# Tuning an antibody Fv against a Thoeris anti-defense 2-like protein

The starting design is an antibody Fv that sits across a helix and the C-terminal tail of its target, a Thoeris anti-defense 2-like domain-containing protein from the Terrabacteria group. All structures and effects on binding here are computed, not measured. Numbering runs sequentially along each chain and follows no antibody scheme.

Target: MTFSEALEAVKNGKAITRKGWNGKNQFVFMTPGRTLELGKHDIWTKHVQEVARQNGGKVVIQPYLNIKTVKNEIQIGWLATQSDMLANDWEIVETF

Starting design: VH: QVELVQSGAEVKKPGESLKISCKGSGYTSKRNLMGWVRQAPGKGLEWMGIINIDKGRTRYSPSFQGQVTISADKSISTAYLQWSSLKASDTAMYYCARYERKPVSDVIQYWGQGTLVTVSS VL: DIALTQPASVSGSPGQSITISCTGTSSDTGYPLLISWYQQHPGKAPKLMIYENSKRASGVSNRFSGSKSGNTASLTISGLQAEDEADYYCSSEVNGNLRFVFGGGTKLTVL

Predicted complex (target, then binder):
């Protein structure tokens, strides 16, 4: 599948990978956005807490892409390369 | 060509156990996902859960978690729905459902004929 | 989690168009609503009509169309026929997690 098709799937909660990726078990997925409120939600970082404080006690966390790495770690904020965006070897990860 | 054949109707009393089956054939998909859907008399469809027949992994609706057991026998392409102690409120039609992947989703493409379970004292 | 709300019934005359709605709970999941529609005649198993909001399943008449605006999906049946009298259910996957939910169903009466 193209990156455009894969991106649509990932926005709908699927995980995606490239057939040609050198490391097996590497996949990209989206964490959806949410609004956090001081006193209602745990906000882990002081900078995010301060933004919420200055914004009437609320902060919007935008959605973002992530990658599960070959080391079994999660890298938050995955950035597609030009070759990733132009690739046609994308596929949905079968996790179930 | 895809066919889902369910076991026959059952008449039971409260407290009895029951295991019903759904045998699939005519597909070559690498995804072997089978679900169960309940429909009480005169009522709507209720999703109960899903199993990967090849791997035995299951997921349940919160409403049915701990109330039924979904299992499978990979060697005969068969999924099961099982109660350890039936209640009168379990009286319903039970459908098995085969999922197929669409470009960005999974949907029920094929349905079994249904198994009517009647539980009365 | 997510709930899908449908009207209990709708009715129409032969040749008219009707629309059945399906409204999801607020987007607290963060994923877009993807709706499929199933038709069920009395005593029969359901049949897939529409998937991914607007795509017709194989063999389904082009009189059936689906759309979505915000958290509300719609099934529209044009040129209504007596055989369209059935129960219609919307369904969605919860959080892309292979857990599913059905709406309460809508009985369509053709008069």
């Amino acid at each position: 599948m193209t990156f455009s098709e894969a991106l649509e799937a990932v926005k709908n909660g699927k995980a995606i990978t490239r057939k040609g990726w050198n490391g097996k078990n590497q996949f990209v997925f989206m964490t959806p956005g949410r609004t956090l409120e001081l006193g209602k939600h745990d906000i882990w970082t002081k900078h995010v807490q301060e933004v919420a404080r200055q914004n009437g006690g609320k902060v919007v966390i935008q959605p973002y892409l992530n990658i599960k790495t070959v080391k079994n770690e999660i890298q938050i904020g995955w950035l597609a390369t030009q070759s990733d965006m132009l690739a046609n070897d994308w596929e949905i990860v079968e996790t179930f | 060509q895809v066919e889902l054949v369910q076991s026959g109707a059952e008449v039971k009393k409260p407290g009895e156990s029951l295991k019903i089956s759904c045998k699939g054939s005519g597909y070559t998909s690498k995804r072997n996902l089978m679900g169960w859907v309940r429909q009480a008399p005169g009522k709507g469809l209720e999703w109960m859960g899903i199993i990967n027949i090849d791997k035995g992994r299951t997921r349940y609706s919160p409403s049915f978690q701990g109330q039924v057991t979904i299992s499978a026998d990979k060697s005969i392409s068969t999924a099961y729905l099982q109660w350890s102690s039936l209640k009168a409120s379990d009286t319903a039609m039970y459908y098995c459902a085969r999922y197929e992947r669409k470009p960005v989703s999974d949907v029920i493409q094929y349905w079994g004929q249904g198994t009517l379970v009647t539980v009365s004292s | 989690d997510i709930a899908l709300t449908q009207p209990a019934s709708v009715s129409g005359s032969p040749g008219q168009s009707i629309t059945i709605s399906c409204t999801g709970t607020s987007s607290d999941t963060g994923y877009p609503l993807l709706i499929s529609w199933y038709q069920q005649h009395p005593g029969k198993a359901p049949k897939l009509m529409i998937y991914e909001n607007s795509k017709r399943a194989s063999g389904v008449s082009n009189r059936f169309s689906g759309s979505k605006s915000g958290n509300t999906a719609s099934l529209t049946i044009s040129g209504l026929q007596a055989e369209d009298e059935a129960d219609y259910y919307c369904s969605s996957e919860v959080n892309g997690n292979l857990r599913f939910v059905f709406g309460g169903g809508t009985k369509l009466t053709v008069l």

The target's terminal Phe96 lies among heavy-chain Leu33, Ile50, Asn52, Arg57 and Arg59 and light-chain Leu98. Heavy-chain Arg31 and Arg101 pair with target Glu94, while heavy-chain Asp106 and light-chain Glu93 pair with target Lys14. Heavy-chain Val104 rests on the helix, and light-chain Tyr31, Pro32 and Leu34 gather around its end, at target Asn12.

## Step 1

Heavy-chain Arg101Tyr comes with light-chain Tyr31Ile/Glu93Tyr. The arginine touches target Ile92 and Glu94, the glutamate pairs with Lys14, and the tyrosine covers target Asn12, Gly13, Met30 and Pro32.

These mutations weaken predicted binding. The variant cannot be placed reliably, though removing two salt bridges and an aromatic surface is plausibly costly.

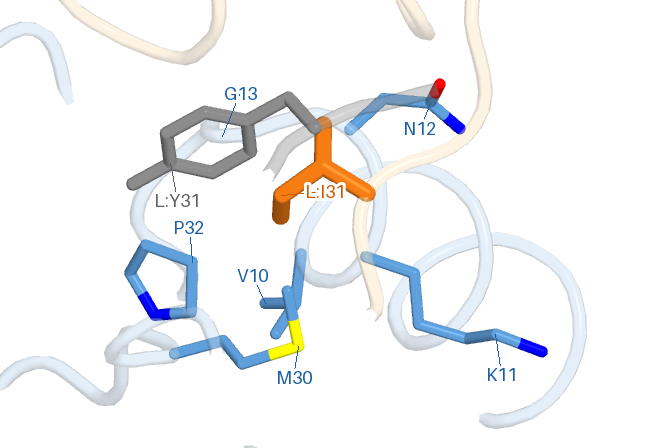
Light-chain Tyr31Ile near target Asn12 and Met30, with the old side chain gray, the new one orange and target residues blue. The close-ups each come from a single predicted structure, whose polar contacts are dashed; a bond that most other predictions lack is treated as absent in the text.

## Step 2

Heavy-chain Arg59Met/Arg101Lys and light-chain Glu93Val replace partners of target Phe96, Glu94 and Lys14, respectively.

The variant is predicted to be about as effective as the parent sequence, which stays. Methionine still lies against Phe96 and lysine keeps the Glu94 salt bridge. Valine loses Lys14, perhaps tolerably because heavy-chain Asp106 also pairs with it.

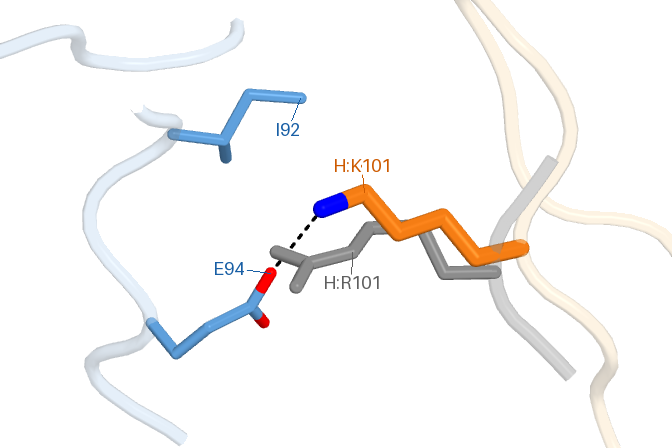
Heavy-chain Arg101Lys beside target Ile92 and Glu94.

## Step 3

Heavy-chain Arg57Glu joins light-chain Leu34Tyr/Leu98His. The arginine hydrogen-bonds to the target's Thr95 backbone and leans on Phe96, and the leucines meet target Asn12 and Phe96, respectively.

Carrying these mutations, the Fv is expected to bind worse than the parent sequence. No dependable pose emerges, but an acid and a polar ring may suit the surroundings of Phe96 poorly.

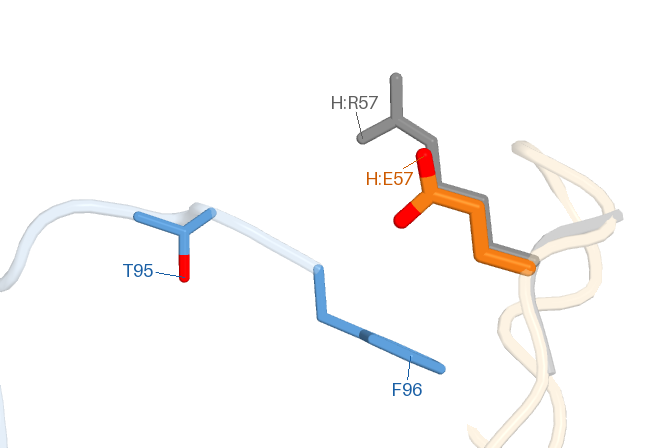
Heavy-chain Arg57Glu, overlaid on the earlier pose, by target Thr95 and Phe96.

## Step 4

Heavy-chain Thr58Arg and light-chain Thr29Ala/Tyr31Glu replace two threonines that graze target Phe96 and Pro32, plus the tyrosine that hydrogen-bonds to the target's Met30 backbone.

Of parent and variant, neither is the clearly better predicted binder, so the parent stays. The glutamate holds no lasting contact, while heavy-chain Val104 gains target Glu5. The contacts do not readily explain why losing the ring costs so little.

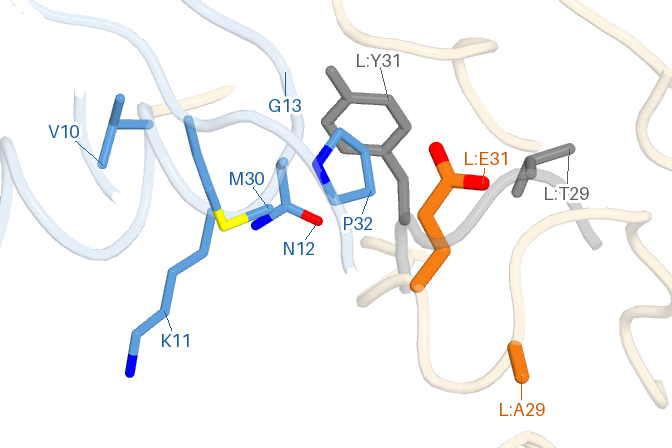
Light-chain Thr29Ala/Tyr31Glu near target Asn12, Met30 and Pro32.

## Step 5

Heavy-chain Arg101Asn/Val104Tyr/Ser105Tyr alters CDR-H3. On the target, the arginine meets Ile92 and Glu94, the valine rests on Glu8 and Ala9, and the serine brushes Lys14.

The computed outcome is a less stable complex. The pose is uncertain, but a salt-bridging charge is gone and two tyrosines may crowd the helix.

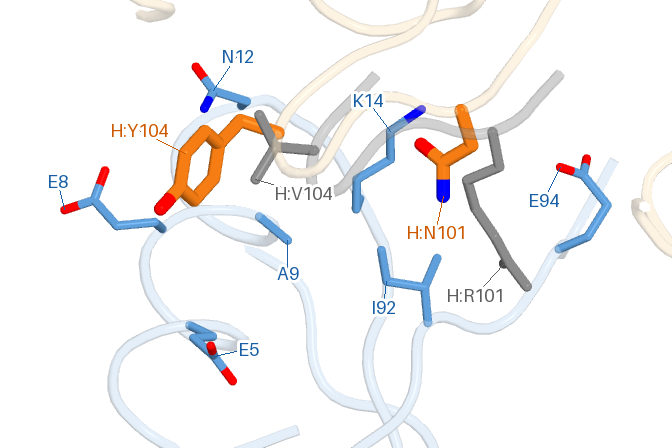
Heavy-chain Arg101Asn/Val104Tyr with target Glu8, Ala9, Ile92 and Glu94.

## Step 6

Light-chain Pro32Gly/Leu34Phe/Leu98Gly changes two residues lying against target Asn12 and one against Phe96.

Together they greatly strengthen predicted binding, and the variant becomes the parent sequence. Light-chain Gly32 makes a backbone-to-backbone hydrogen bond with target Lys11, the phenylalanine keeps Asn12, and light-chain Gly98 lets go of Phe96. Light-chain Tyr31 also loses its bond to target Met30. Proline has no amide hydrogen to donate, so replacing it is an attractive explanation, although it is not tested alone.

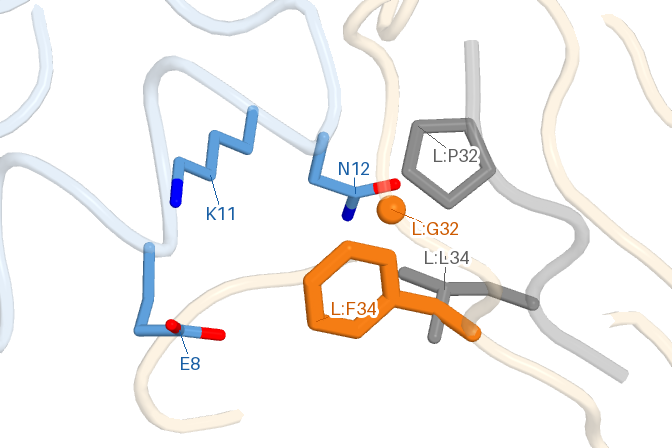
Light-chain Pro32Gly/Leu34Phe by target Glu8, Lys11 and Asn12.

## Step 7

Light-chain Gly32Ser/Phe34Leu/Gly98Ile revisits those positions, which now touch target Lys11, Asn12 and nothing steadily, respectively.

This variant is a stronger predicted binder and takes over as the parent sequence. Serine keeps the Lys11 bond, packs against that residue and adds a backbone hydrogen bond to Asn12. Leucine touches target Glu8 and Asn12, and isoleucine restores contact with Phe96. Fuller packing at both helix and tail probably contributes.

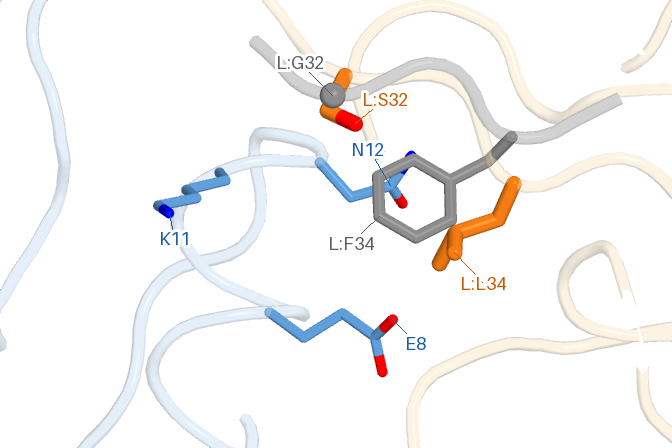
Light-chain Gly32Ser/Phe34Leu by target Glu8, Lys11 and Asn12.

## Step 8

Heavy-chain Arg59Ile and light-chain Tyr31Glu/Ile98Tyr replace two neighbors of target Phe96 and the ring spanning target Asn12, Gly13, Met30 and Pro32.

With these, the Fv binds far worse in the model. Both new neighbors still touch Phe96, and the new tyrosine hydrogen-bonds to target Glu94, but the glutamate retains only Pro32. Since that glutamate is tolerated in step 4, either this parent depends more on the ring or the other mutations do the damage.

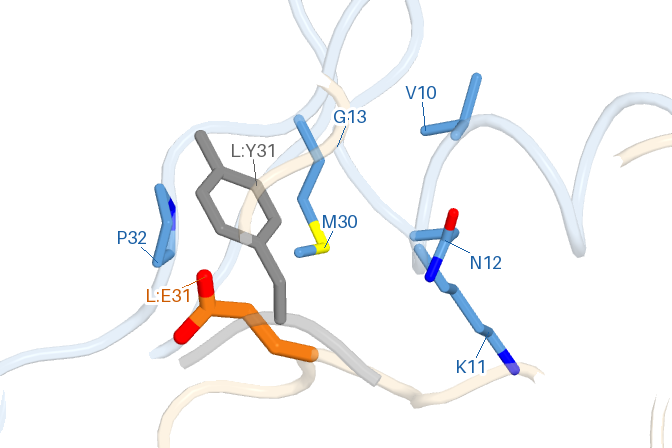
Light-chain Tyr31Glu near target Asn12, Gly13, Met30 and Pro32.

## Step 9

Heavy-chain Asn52Ile/Arg57Ile/Arg59Leu makes three residues around target Phe96 aliphatic. The first two originally hydrogen-bond to the target backbone, at Phe96 and Thr95.

Of the two designs, the parent is by far the better predicted binder. Both bonds vanish, and heavy-chain Leu33, Ile50 and the new Leu59 fail to hold Phe96. The polar groups probably position the tail so that its ring seats properly.

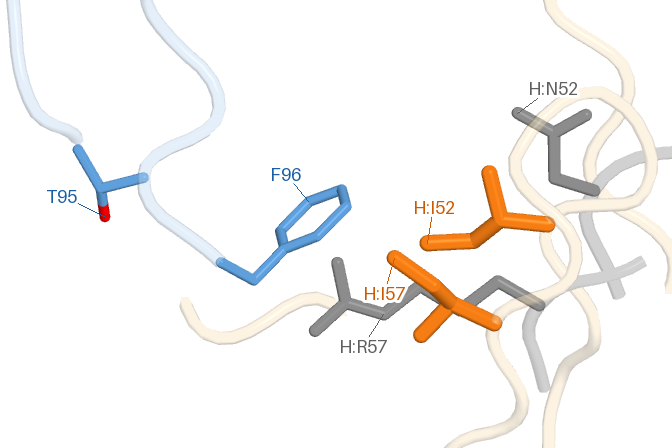
Heavy-chain Asn52Ile/Arg57Ile beside target Thr95 and Phe96.

## Step 10

Heavy-chain Arg59Lys/Val104Tyr comes with light-chain Ile98Leu. The arginine and isoleucine flank target Phe96, while the valine lies on target Glu5, Glu8 and Ala9 and makes a backbone hydrogen bond to Lys14.

The result is a strongly destabilized complex in the prediction. All three replacements keep their packing, but that bond is lost, as is the one from light-chain Ser32 to target Asn12. The tyrosine's bulk may displace the helix, consistent with step 5.

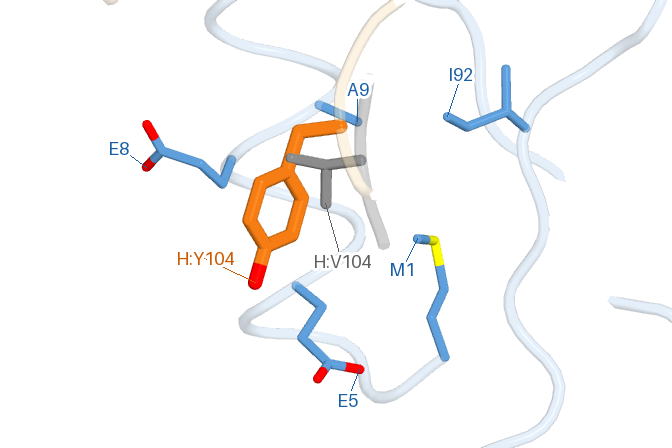
Heavy-chain Val104Tyr with target Glu5, Glu8 and Ala9.

## Step 11

Light-chain Tyr31Trp/Leu34Thr/Gly96Tyr changes three partners of target Asn12, the glycine bonding to it backbone to backbone.

The combination sharply weakens modelled binding. Tryptophan trades Asn12 for target Lys11, and threonine hydrogen-bonds to Asn12, but light-chain positions 32 and 96 both lose their backbone bonds to it. Larger side chains may spoil the close approach to the helix end.

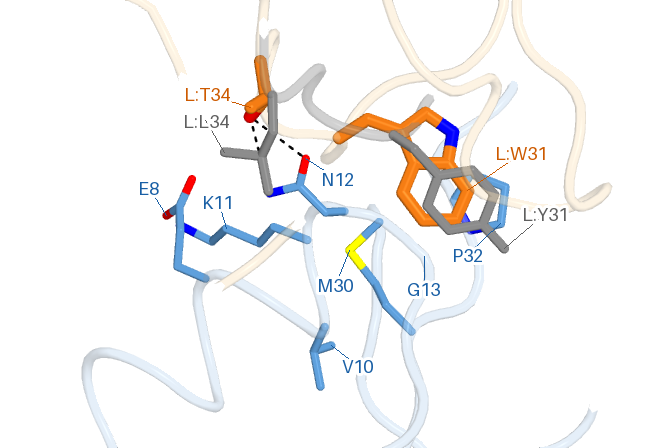
Light-chain Tyr31Trp/Leu34Thr around target Glu8, Lys11, Asn12 and Met30.

## Step 12

Light-chain Tyr31Leu/Ser32Asp/Leu33Ile replaces the ring over the target's Met30 patch, the serine bonded to target Lys11 and Asn12, and a leucine that skims Asn12.

This variant is a weaker predicted binder than its parent. Aspartate and isoleucine preserve their predecessors' contacts, whereas the new leucine reaches only Asn12. Reduced coverage is a likely cause, though the added charge could matter.

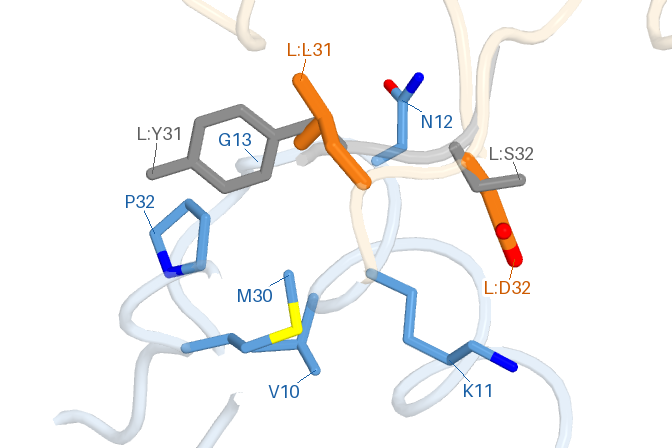
Light-chain Tyr31Leu/Ser32Asp near target Lys11, Asn12 and Met30.

## Step 13

Heavy-chain Arg31Tyr/Pro103Val accompanies light-chain Tyr31Val. The arginine pairs with target Glu94, the proline brushes target Met1, Glu5 and Ile92, and the tyrosine covers the Met30 patch.

So changed, the Fv is expected to bind worse. Heavy-chain Val103 gains Glu5, but the salt bridge goes and light-chain Val31 touches only target Pro32. Those losses seem to outweigh the gain.

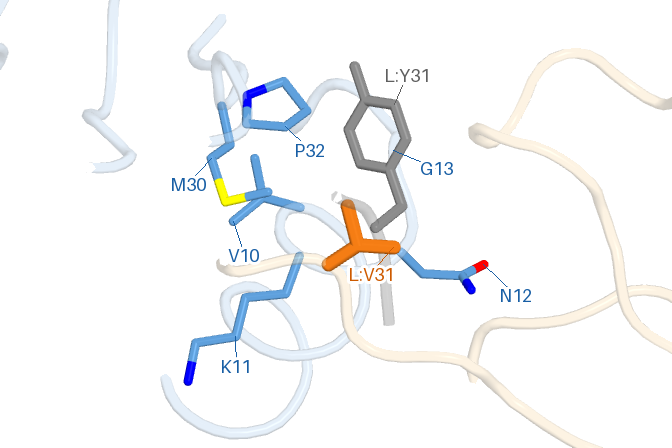
Light-chain Tyr31Val near target Asn12, Met30 and Pro32.

## Step 14

Light-chain Tyr31Ile/Leu34Phe/Ile98Gly alters the contacts with the target's Met30 patch, helix and Phe96, respectively.

Between parent and variant, the prediction favors the parent. Phenylalanine keeps the helix contacts, but isoleucine reaches only target Pro32 and glycine leaves Phe96. Thinner packing at both sites probably accounts for the drop.

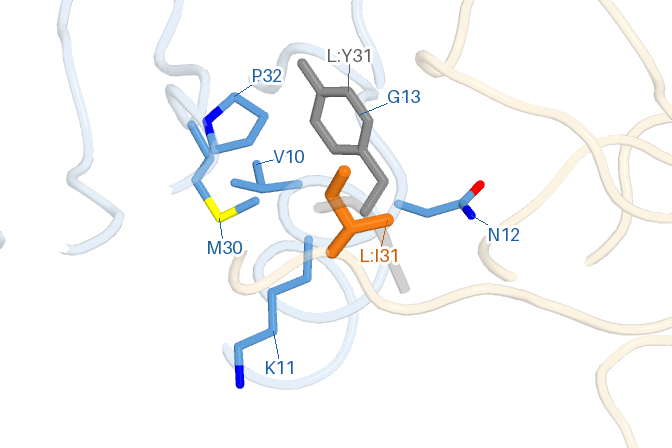
Light-chain Tyr31Ile near target Gly13, Met30 and Pro32.

## Step 15

Heavy-chain Arg31Asn joins light-chain Tyr31Ile/Asn97Asp. The arginine pairs with target Glu94 and the tyrosine covers the Met30 patch, while the original asparagine has no stable partner.

The predicted effect is a much less stable complex. The salt bridge disappears, isoleucine again holds only target Pro32, and aspartate finds no partner. Packing on target Glu5 and Glu8 also falls away, suggesting a wider loosening.

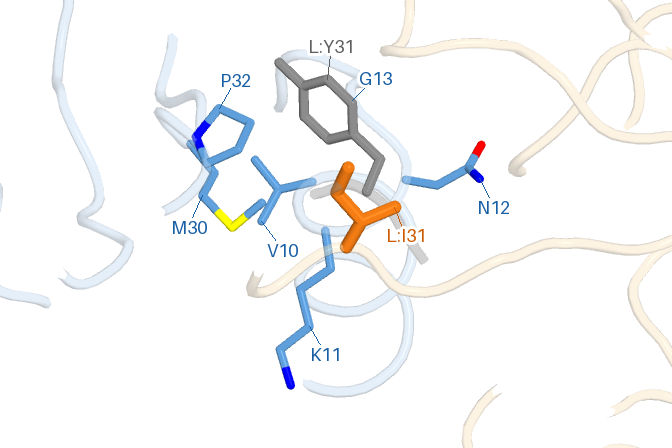
Light-chain Tyr31Ile with target Asn12, Gly13, Met30 and Pro32.

## What this target wants

The best design comes from step 7 and differs from the start only by light-chain Pro32Ser/Leu98Ile. It is predicted to bind far better, with moderate confidence in the modelled interface.

Final design: VH: QVELVQSGAEVKKPGESLKISCKGSGYTSKRNLMGWVRQAPGKGLEWMGIINIDKGRTRYSPSFQGQVTISADKSISTAYLQWSSLKASDTAMYYCARYERKPVSDVIQYWGQGTLVTVSS VL: DIALTQPASVSGSPGQSITISCTGTSSDTGYSLLISWYQQHPGKAPKLMIYENSKRASGVSNRFSGSKSGNTASLTISGLQAEDEADYYCSSEVNGNIRFVFGGGTKLTVL

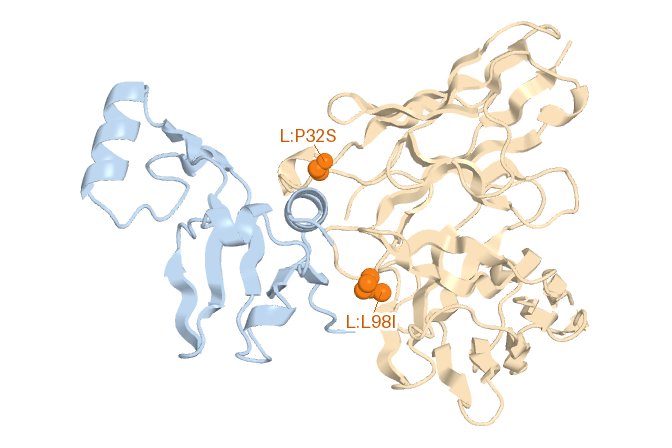
The final complex, with the target pale blue, the Fv pale orange and side chains that differ from the start as orange spheres.

At the target's helix, the predictions favor backbone hydrogen bonds to Lys11 and Asn12, with light-chain Ser32 in place of proline and light-chain Gly96 retained. Modest aliphatic side chains, light-chain Leu34 and heavy-chain Val104, suit the helix face. Light-chain Tyr31 looks worth keeping over the Met30 patch: every variant of the best design that replaces it fares worse, though always alongside other mutations.

At the tail, they favor hydrophobic packing on target Phe96 from heavy-chain Leu33 and Ile50 and light-chain Ile98, with heavy-chain Asn52 and Arg57 bonding to the target backbone. Positive charges at heavy-chain 31 and 101 complement target Glu94, and a nearby acid complements target Lys14. The predictions disfavor combinations that make the Phe96 pocket wholly greasy, remove a charged partner of Glu94, or put tyrosine at heavy-chain 104 or light-chain 96.